# A helical minibinder against a clam galectin-5-like protein

The target is a galectin-5-like protein from Veneridae, the venus clams, and may be one domain of a longer chain.

Target sequence: MTAVHVPYPGESCCQGLCGQKFYDPSLPFRHRLGCLYPGKMIFISGIPSPSSSRFSINLKSVGGQSKSNAFHFDVRFDYGNCHNEIVRNANINGSWGQEEKSLSCPFPFRQNAFFEMIILVDKSSFKVAVNGEHILEFRHRFPIENIDKLVIKRDVRITMIRIQG

The site is a face of β-strands and adjoining loops. The target's hydrophobic Y23, F43, F114, I118 and M160 lie among its charged K21, E116, R157 and R162.

Starting 80-residue minibinder: MSLEEYLKIYGLPQEFEEIARDIRELMKEKGASEEFISRFRNIEDKAEELLSKGDYKKFSEAYQELLELIIEVLAELKKQ

Structure prediction before any mutation:
């Protein structure tokens, strides 16, 4: 098991979970997040497979009444009618909302190339940085206090995940 | 969080140091081959030099190297 927990400055414990770190986890990765709160960060590093069609990172609510995908972050190299796009959406109680595809900078992912990213939970939005650049925001469509699970799946190798407590 | 605070917290150098600490703890507790120790030192020296030069692109390569090192260390520790 590769989970190594060491408290960091500004990190807390919530619902019995402190900061968690995973090296080289298998996919699909499915793990409890603990509490989401403004200021919490999730760090993800990985390498999309050489022939990746797409991979996704998902912040979900699975423990409450309203099972939902609060933040679907779908990196599409060549999938459906998308080529080199990041499609963001939310699925609230089984219904997908409006897709968002805009970026603040050029598409940052490359097949077979290392990336490092941060998802910052901010008061009104998720802010995402990749390879040192802030690339997008996704305004909250779902109460963040009800988000409790991180799911990463499809054509990517994840080298490290760190979830602040 | 302000944009300025966000940028101060976001930092590959900080994450590098966290991983390096994990490696040191594992090597201290479980021991490590001279090959792993030498490779770790080389990665740290490279990273320090690249940061001093402001070469963040090559620093990201050193970060990847460090991640691969700790993954190999963990894989070695699983052998029984």
């Amino acid at each position: 098991m590769t989970a190594v927990h060491v408290p960091y400055p500004g990190e807390s414990c919530c619902q019995g979970l402190c900061g968690q770190k995973f090296y080289d986890p298998s996919l699909p990765f499915r793990h409890r997040l603990g509490c989401l709160y403004p200021g919490k960060m999730i760090f993800i590093s990985g390498i999309p497979s050489p022939s990746s069609s797409r991979f996704s990172i998902n912040l979900k609510s699975v423990g409450g009444q309203s099972k939902s995908n609060a933040f679907h972050f779908d990196v599409r190299f060549d999938y459906g009618n998308c080529h080199n796009e990041i499609v963001r959406n939310a699925n609230i109680n089984g219904s997908w909302g409006q897709e968002e595809k805009s970026l603040s900078c050029p598409f940052p992912f490359r097949q077979n190339a290392f990336f490092e990213m941060i998802i910052l939970v901010d008061k009104s939005s998720f802010k995402v940085a990749v390879n040192g650049e802030h690339i997008l925001e996704f305004r909250h469509r779902f109460p963040i206090e009800n988000i409790d699970k991180l799911v990463i799946k499809r054509d990517v190798r994840i080298t490290m995940i760190r979830i602040q407590g | 969080m302000s944009l300025e605070e966000y940028l101060k917290i976001y930092g590959l150098p900080q994450e590098f140091e966290e991983i390096a600490r994990d490696i040191r703890e594992l090597m201290k507790e479980k021991g490590a081959s001279e090959e792993f120790i030498s490779r770790f030192r080389n990665i740290e020296d490279k990273a320090e030099e690249l940061l001093s030069k402001g070469d963040y692109k090559k620093f990201s390569e050193a970060y990847q190297e460090l991640l691969e090192l700790i993954i190999e260390v963990l894989a070695e520790l699983k052998k029984q």

All structures and binding outcomes here are computed predictions, and none has been measured. Each mutant is compared with the parent, the best design up to that point.

## Helix 4 along the strands

The first replacement is L74Y, at a helix 4 leucine that packs against target Y23. Predicted affinity falls, and the mutant has no reliable pose. The larger, more polar ring may fit poorly here.

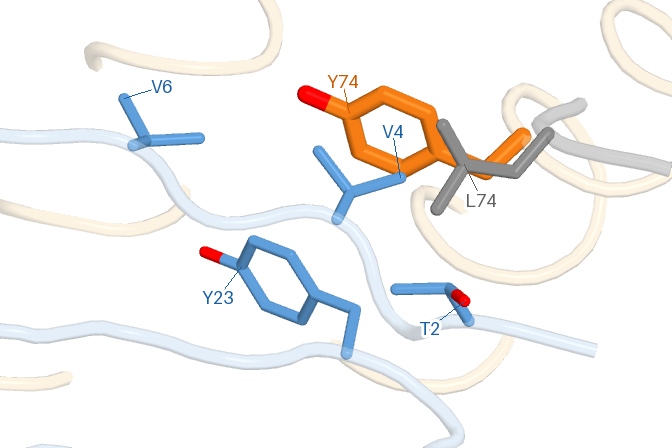
L74Y near target V4, V6 and Y23, with the old side chain gray, the new one orange and target residues blue. These views use one predicted model apiece and draw its polar contacts as dashes; some don't hold up in repeat predictions, and the text doesn't count them.

S60L changes a serine that only grazes target F114. It comes out ahead in the prediction and becomes the parent. The leucine rests on target N131, and binder I19 gains contact with target M160. Probably the longer nonpolar side chain fills space that serine leaves empty.

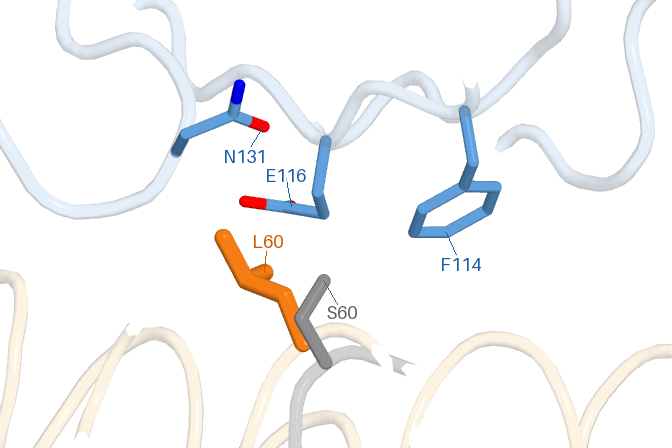
S60L with target F114, E116 and N131.

## Helix 2 and its surroundings

E15K, R21H and D22Q come together. In the parent, E15 lies on target F43 and M160 and forms a salt bridge with R162. Binder R21 brushes target P9, while D22 pairs with target K21 and hydrogen-bonds to Y23. The mutant is predicted to bind far worse. No dependable pose emerges; losing both salt bridges could explain this, but no single replacement can be blamed.

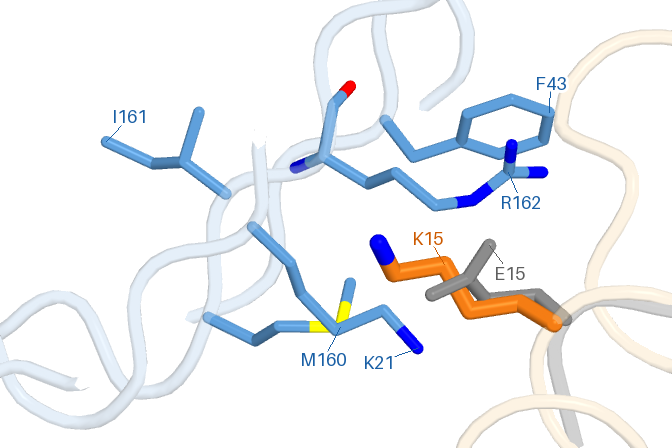
E15K laid onto the parent's pose, with target K21, F43, M160 and R162.

D22N alone neutralizes the aspartate that engages target K21 and Y23. This is predicted to be damaging. The asparagine holds no steady contact, and the binder shifts, its E15 leaving target F43 and pairing with K21. The charge at 22 seems to help fix the helix in place.

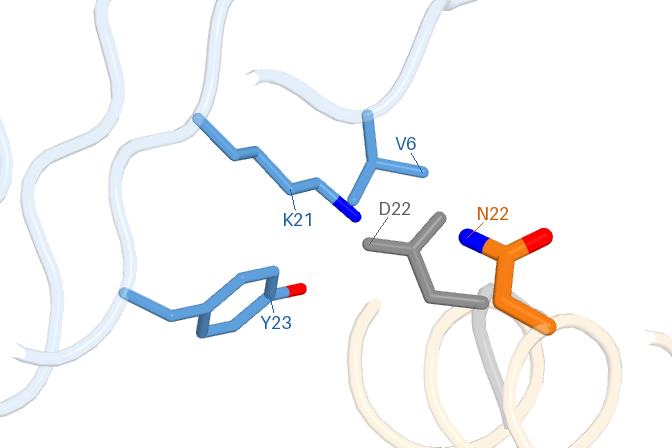
D22N with target V6, K21 and Y23.

D22F puts an aromatic ring at the same contact with target K21 and Y23. Predicted affinity falls steeply, leaving no trustworthy pose. Phenylalanine can make neither of the aspartate's polar bonds, and its bulk may add to the cost.

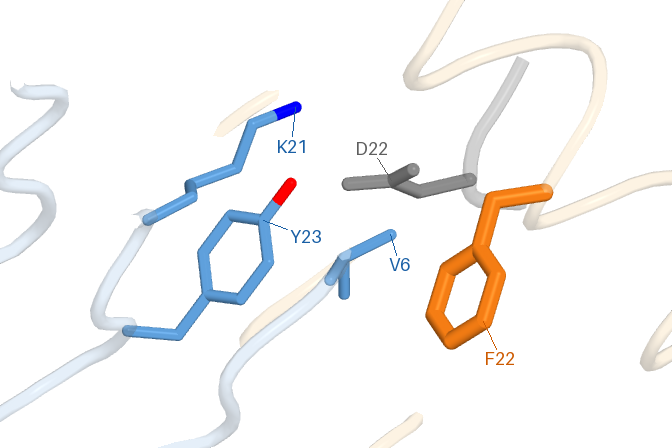
D22F with target V6, K21 and Y23.

The next mutant combines E15V, Y63K and L74F. These replace the partner of target R162, a tyrosine lying on target F114 and E116, and a leucine against target V4 and Y23. It scores far below the parent. In a shifted pose, V15 keeps target F43, K63 pairs with E116, and F74 meets Y23 and D24. The new salt bridge apparently cannot offset the combined disruption.

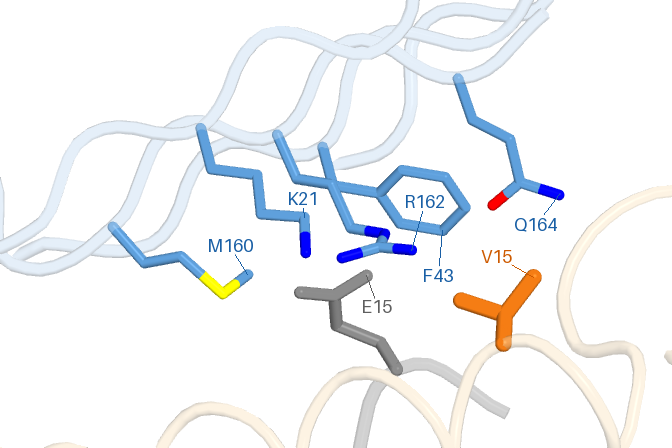
E15V with target K21, F43, M160, R162 and Q164.

E18L, R21D and D22Q alter a glutamate just touching target Y8 and K21, the arginine near target P9, and the aspartate bound to target K21 and Y23. The mutant comes out behind in the prediction. L18 packs on target Y8, D21 has no steady partner, and Q22 keeps only the hydrogen bond to Y23. As with D22N, binder E15 leaves target F43 and pairs with K21, again suggesting a need for charge at 22.

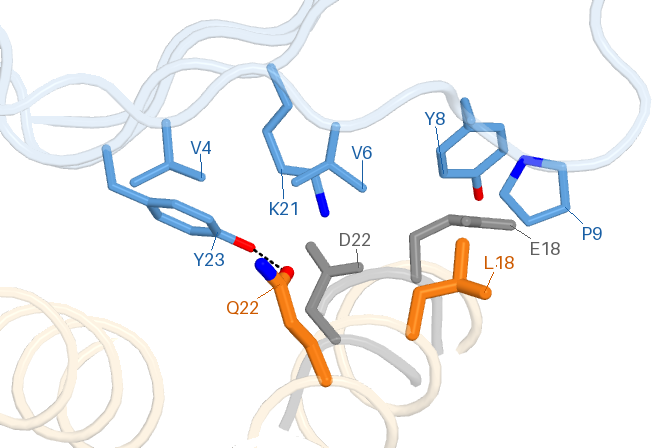
D22Q and E18L with target Y8, K21 and Y23.

## Packing along helices 2 and 4

L60T shortens the leucine resting on target N131. Predicted affinity drops. Threonine touches target F114 instead, while binder I19 loses target M160 and binder Y63 loses target E116. Like serine, it is probably too short.

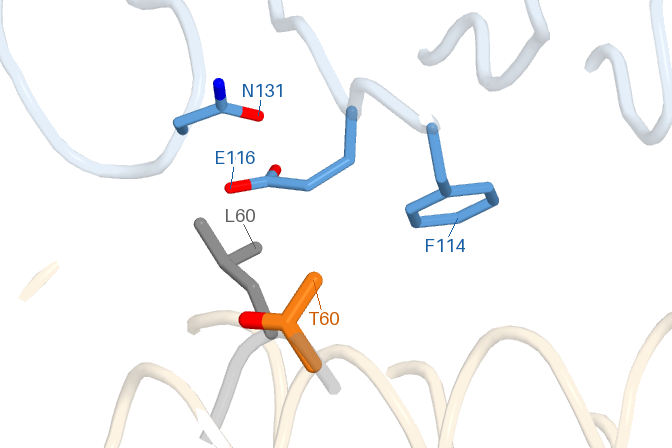
L60T with target F114, E116 and N131.

I71T changes an isoleucine packed against target D24 and T159. The mutant is predicted to bind worse. Threonine gives up both contacts and merely skims target R157, so the isoleucine's nonpolar bulk appears useful.

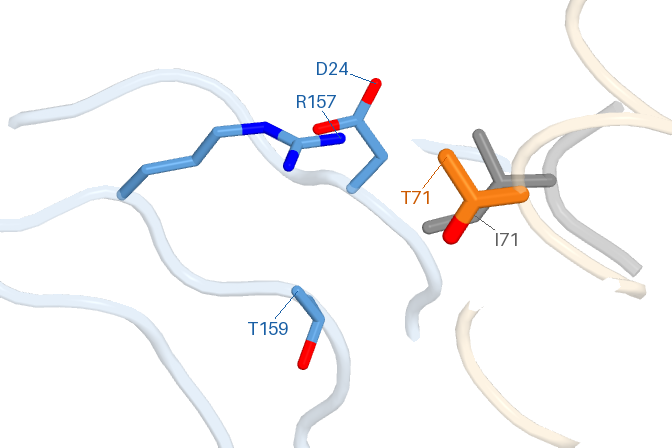
I71T with target D24, R157 and T159.

R21W replaces the binder arginine that only brushes target P9. It is predicted to be severely damaging, and no convincing pose remains. So light a contact does not explain so large a loss.

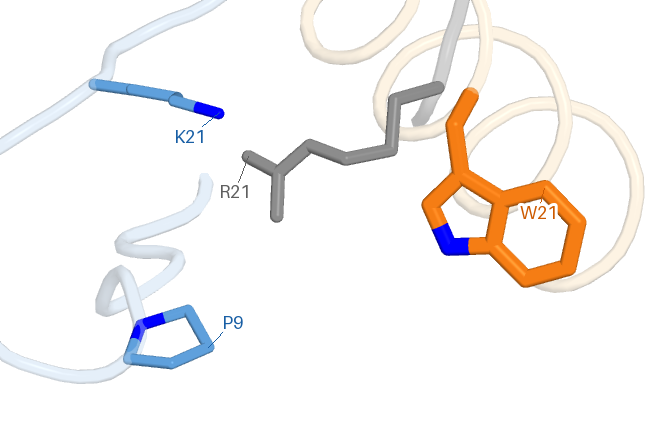
R21W with target P9 and K21.

Q14F, I70V and K78F are made together. Q14 has no steady partner, I70 lies on target Y23, and K78 on target M1. The mutant scores below the parent. It docks differently, with F14 on target Q164, F78 grazing D24, and V70 without a lasting contact. Lost packing on Y23 may contribute, though the effects cannot be separated.

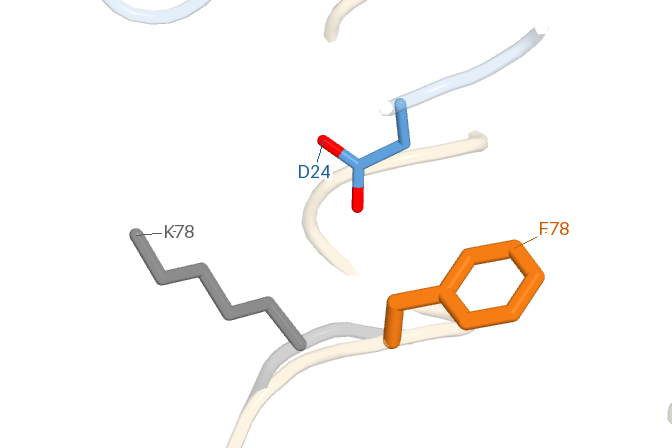
K78F with target D24, the parent laid onto the mutant's pose.

## Helix 1 and the neighboring contacts

L3I, L7Q and D22S change a helix 1 leucine on target K127 and H134, another on target I118 and A129, and the aspartate at target K21 and Y23. Predicted affinity falls. I3 now lies on target E133, Q7 hardly reaches G132, and S22 has no steady contact. Weaker helix 1 packing and the missing salt bridge are both plausible causes.

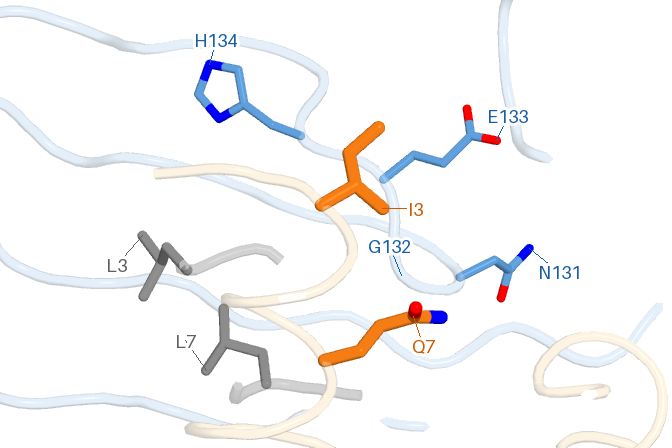
L3I and L7Q with target N131, G132, E133 and H134, the parent laid onto the mutant's pose.

Over on helix 4, L67I swaps isomers at a residue touching target Y23, F114, T159 and M160. It comes out behind in the prediction. Isoleucine loses Y23 but keeps the rest, and its branch close to the backbone may suit this helical position less well.

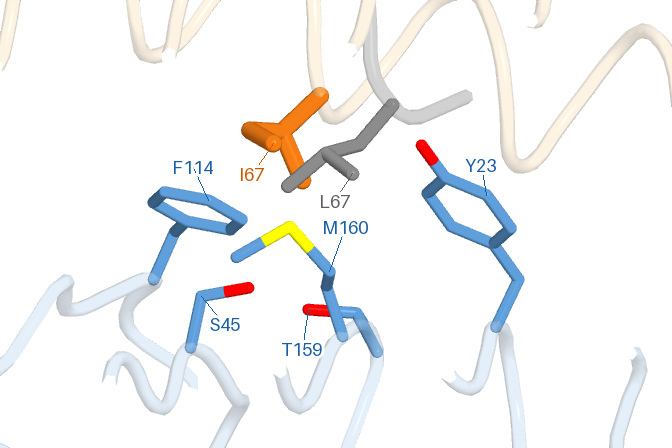
L67I with target Y23, F114, T159 and M160.

L3F enlarges the leucine on target K127 and H134. This is predicted to be advantageous and is carried into the parent. The ring keeps those neighbors and also reaches target M41, I118, L120, V128 and A129. It appears to fill a largely hydrophobic patch that leucine only borders.

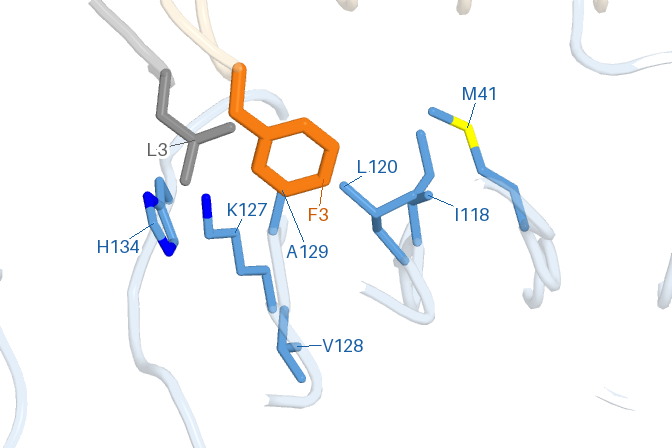
L3F with target M41, I118, L120, K127, A129 and H134.

E4W replaces a glutamate that hydrogen-bonds to the backbone of target H134 but sits close to the like-charged E133. The change is predicted to be tolerated, with no clear gain, and is not kept. Tryptophan enters the same hydrophobic patch, while binder F3 loses target K127, A129 and H134. The two rings seem to compete for one space.

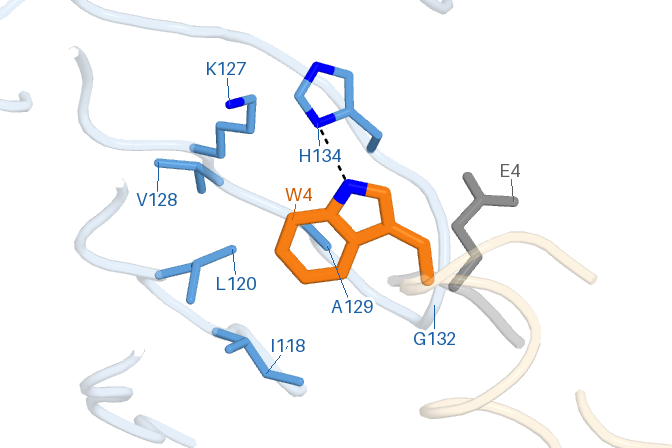
E4W with target I118, L120, K127, A129 and H134.

K8L changes a binder lysine lying against target G132. Predicted affinity is essentially unchanged, and the parent stays. Leucine makes only glancing contact with G132, suggesting that this peripheral position contributes little.

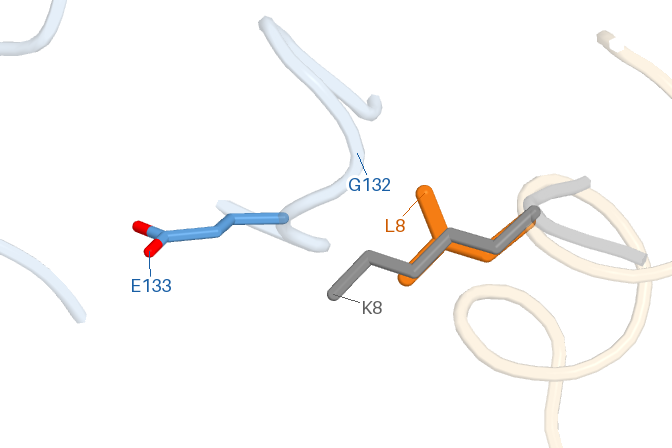
K8L with target G132 and E133.

## Helix 2 between target K21 and E116

E15R, E18M and D22E are combined. In this parent, E15 lies on target F43, both E15 and E18 pair with target R162, and D22 binds target K21 and Y23. Predicted affinity rises sharply, and all three replacements are kept. R15 stays on F43 but pairs with target E116, M18 packs against R162, and E22 retains both polar bonds while also packing on Y23. Binder Y63 gains a hydrogen bond to target E116, although binder I19 and L67 lose some packing.

Credit belongs to the set. The earlier mutant containing E15K also put a positive charge at 15, so that charge is not sufficient; keeping an acid at 22 may be part of the difference.

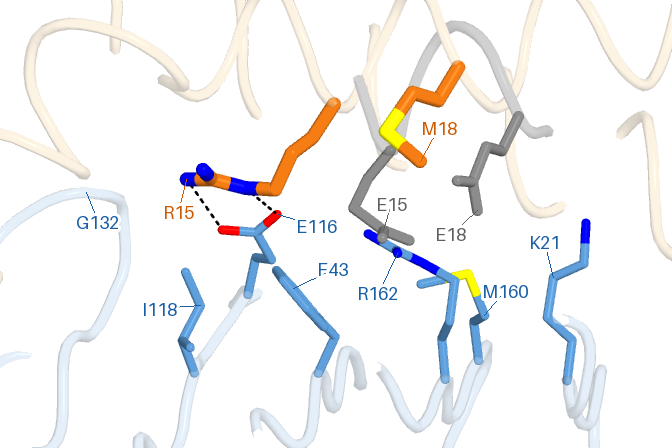
E15R and E18M with target K21, F43, E116 and R162.

## The interface as a whole

This last mutant is the best overall, carrying L3F, E15R, E18M, D22E and S60L. It is predicted to bind far better than the starting design, with a confidently modelled interface.

Final sequence: MSFEEYLKIYGLPQRFEMIAREIRELMKEKGASEEFISRFRNIEDKAEELLSKGDYKKFLEAYQELLELIIEVLAELKKQ

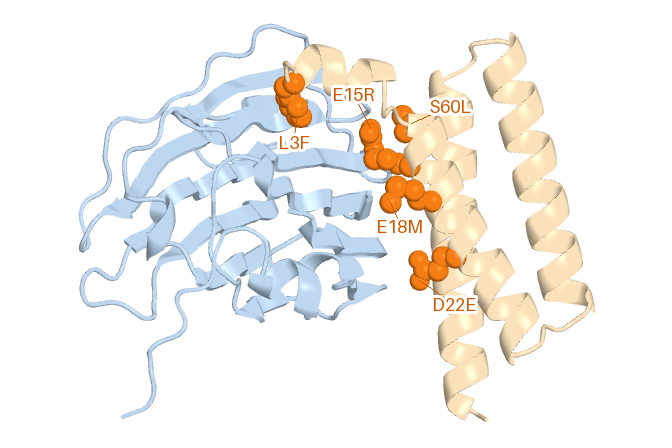
The final complex, with the target pale blue, the binder pale orange and side chains that differ from the start as orange spheres.

The predictions favor phenylalanine at binder position 3, filling the target patch around I118, L120 and A129. On helix 2 they favor an acid at 22 for target K21 and Y23, best as glutamate together with R15 for target F43 and E116 and M18 for target R162. On helix 4 they favor leucine at 60 and 67 and isoleucine at 71, covering target N131, F114, M160 and T159. Binder Y63, I70 and L74 complete the packing on target F114 and Y23, though 63 and 70 were changed only in combinations.

The predictions argue against a neutral residue at 22, tryptophan at 21, tyrosine at 74, isoleucine at 67, and small polar side chains at 60 or 71. A second large ring at 4 or a leucine at 8 brings no predicted gain.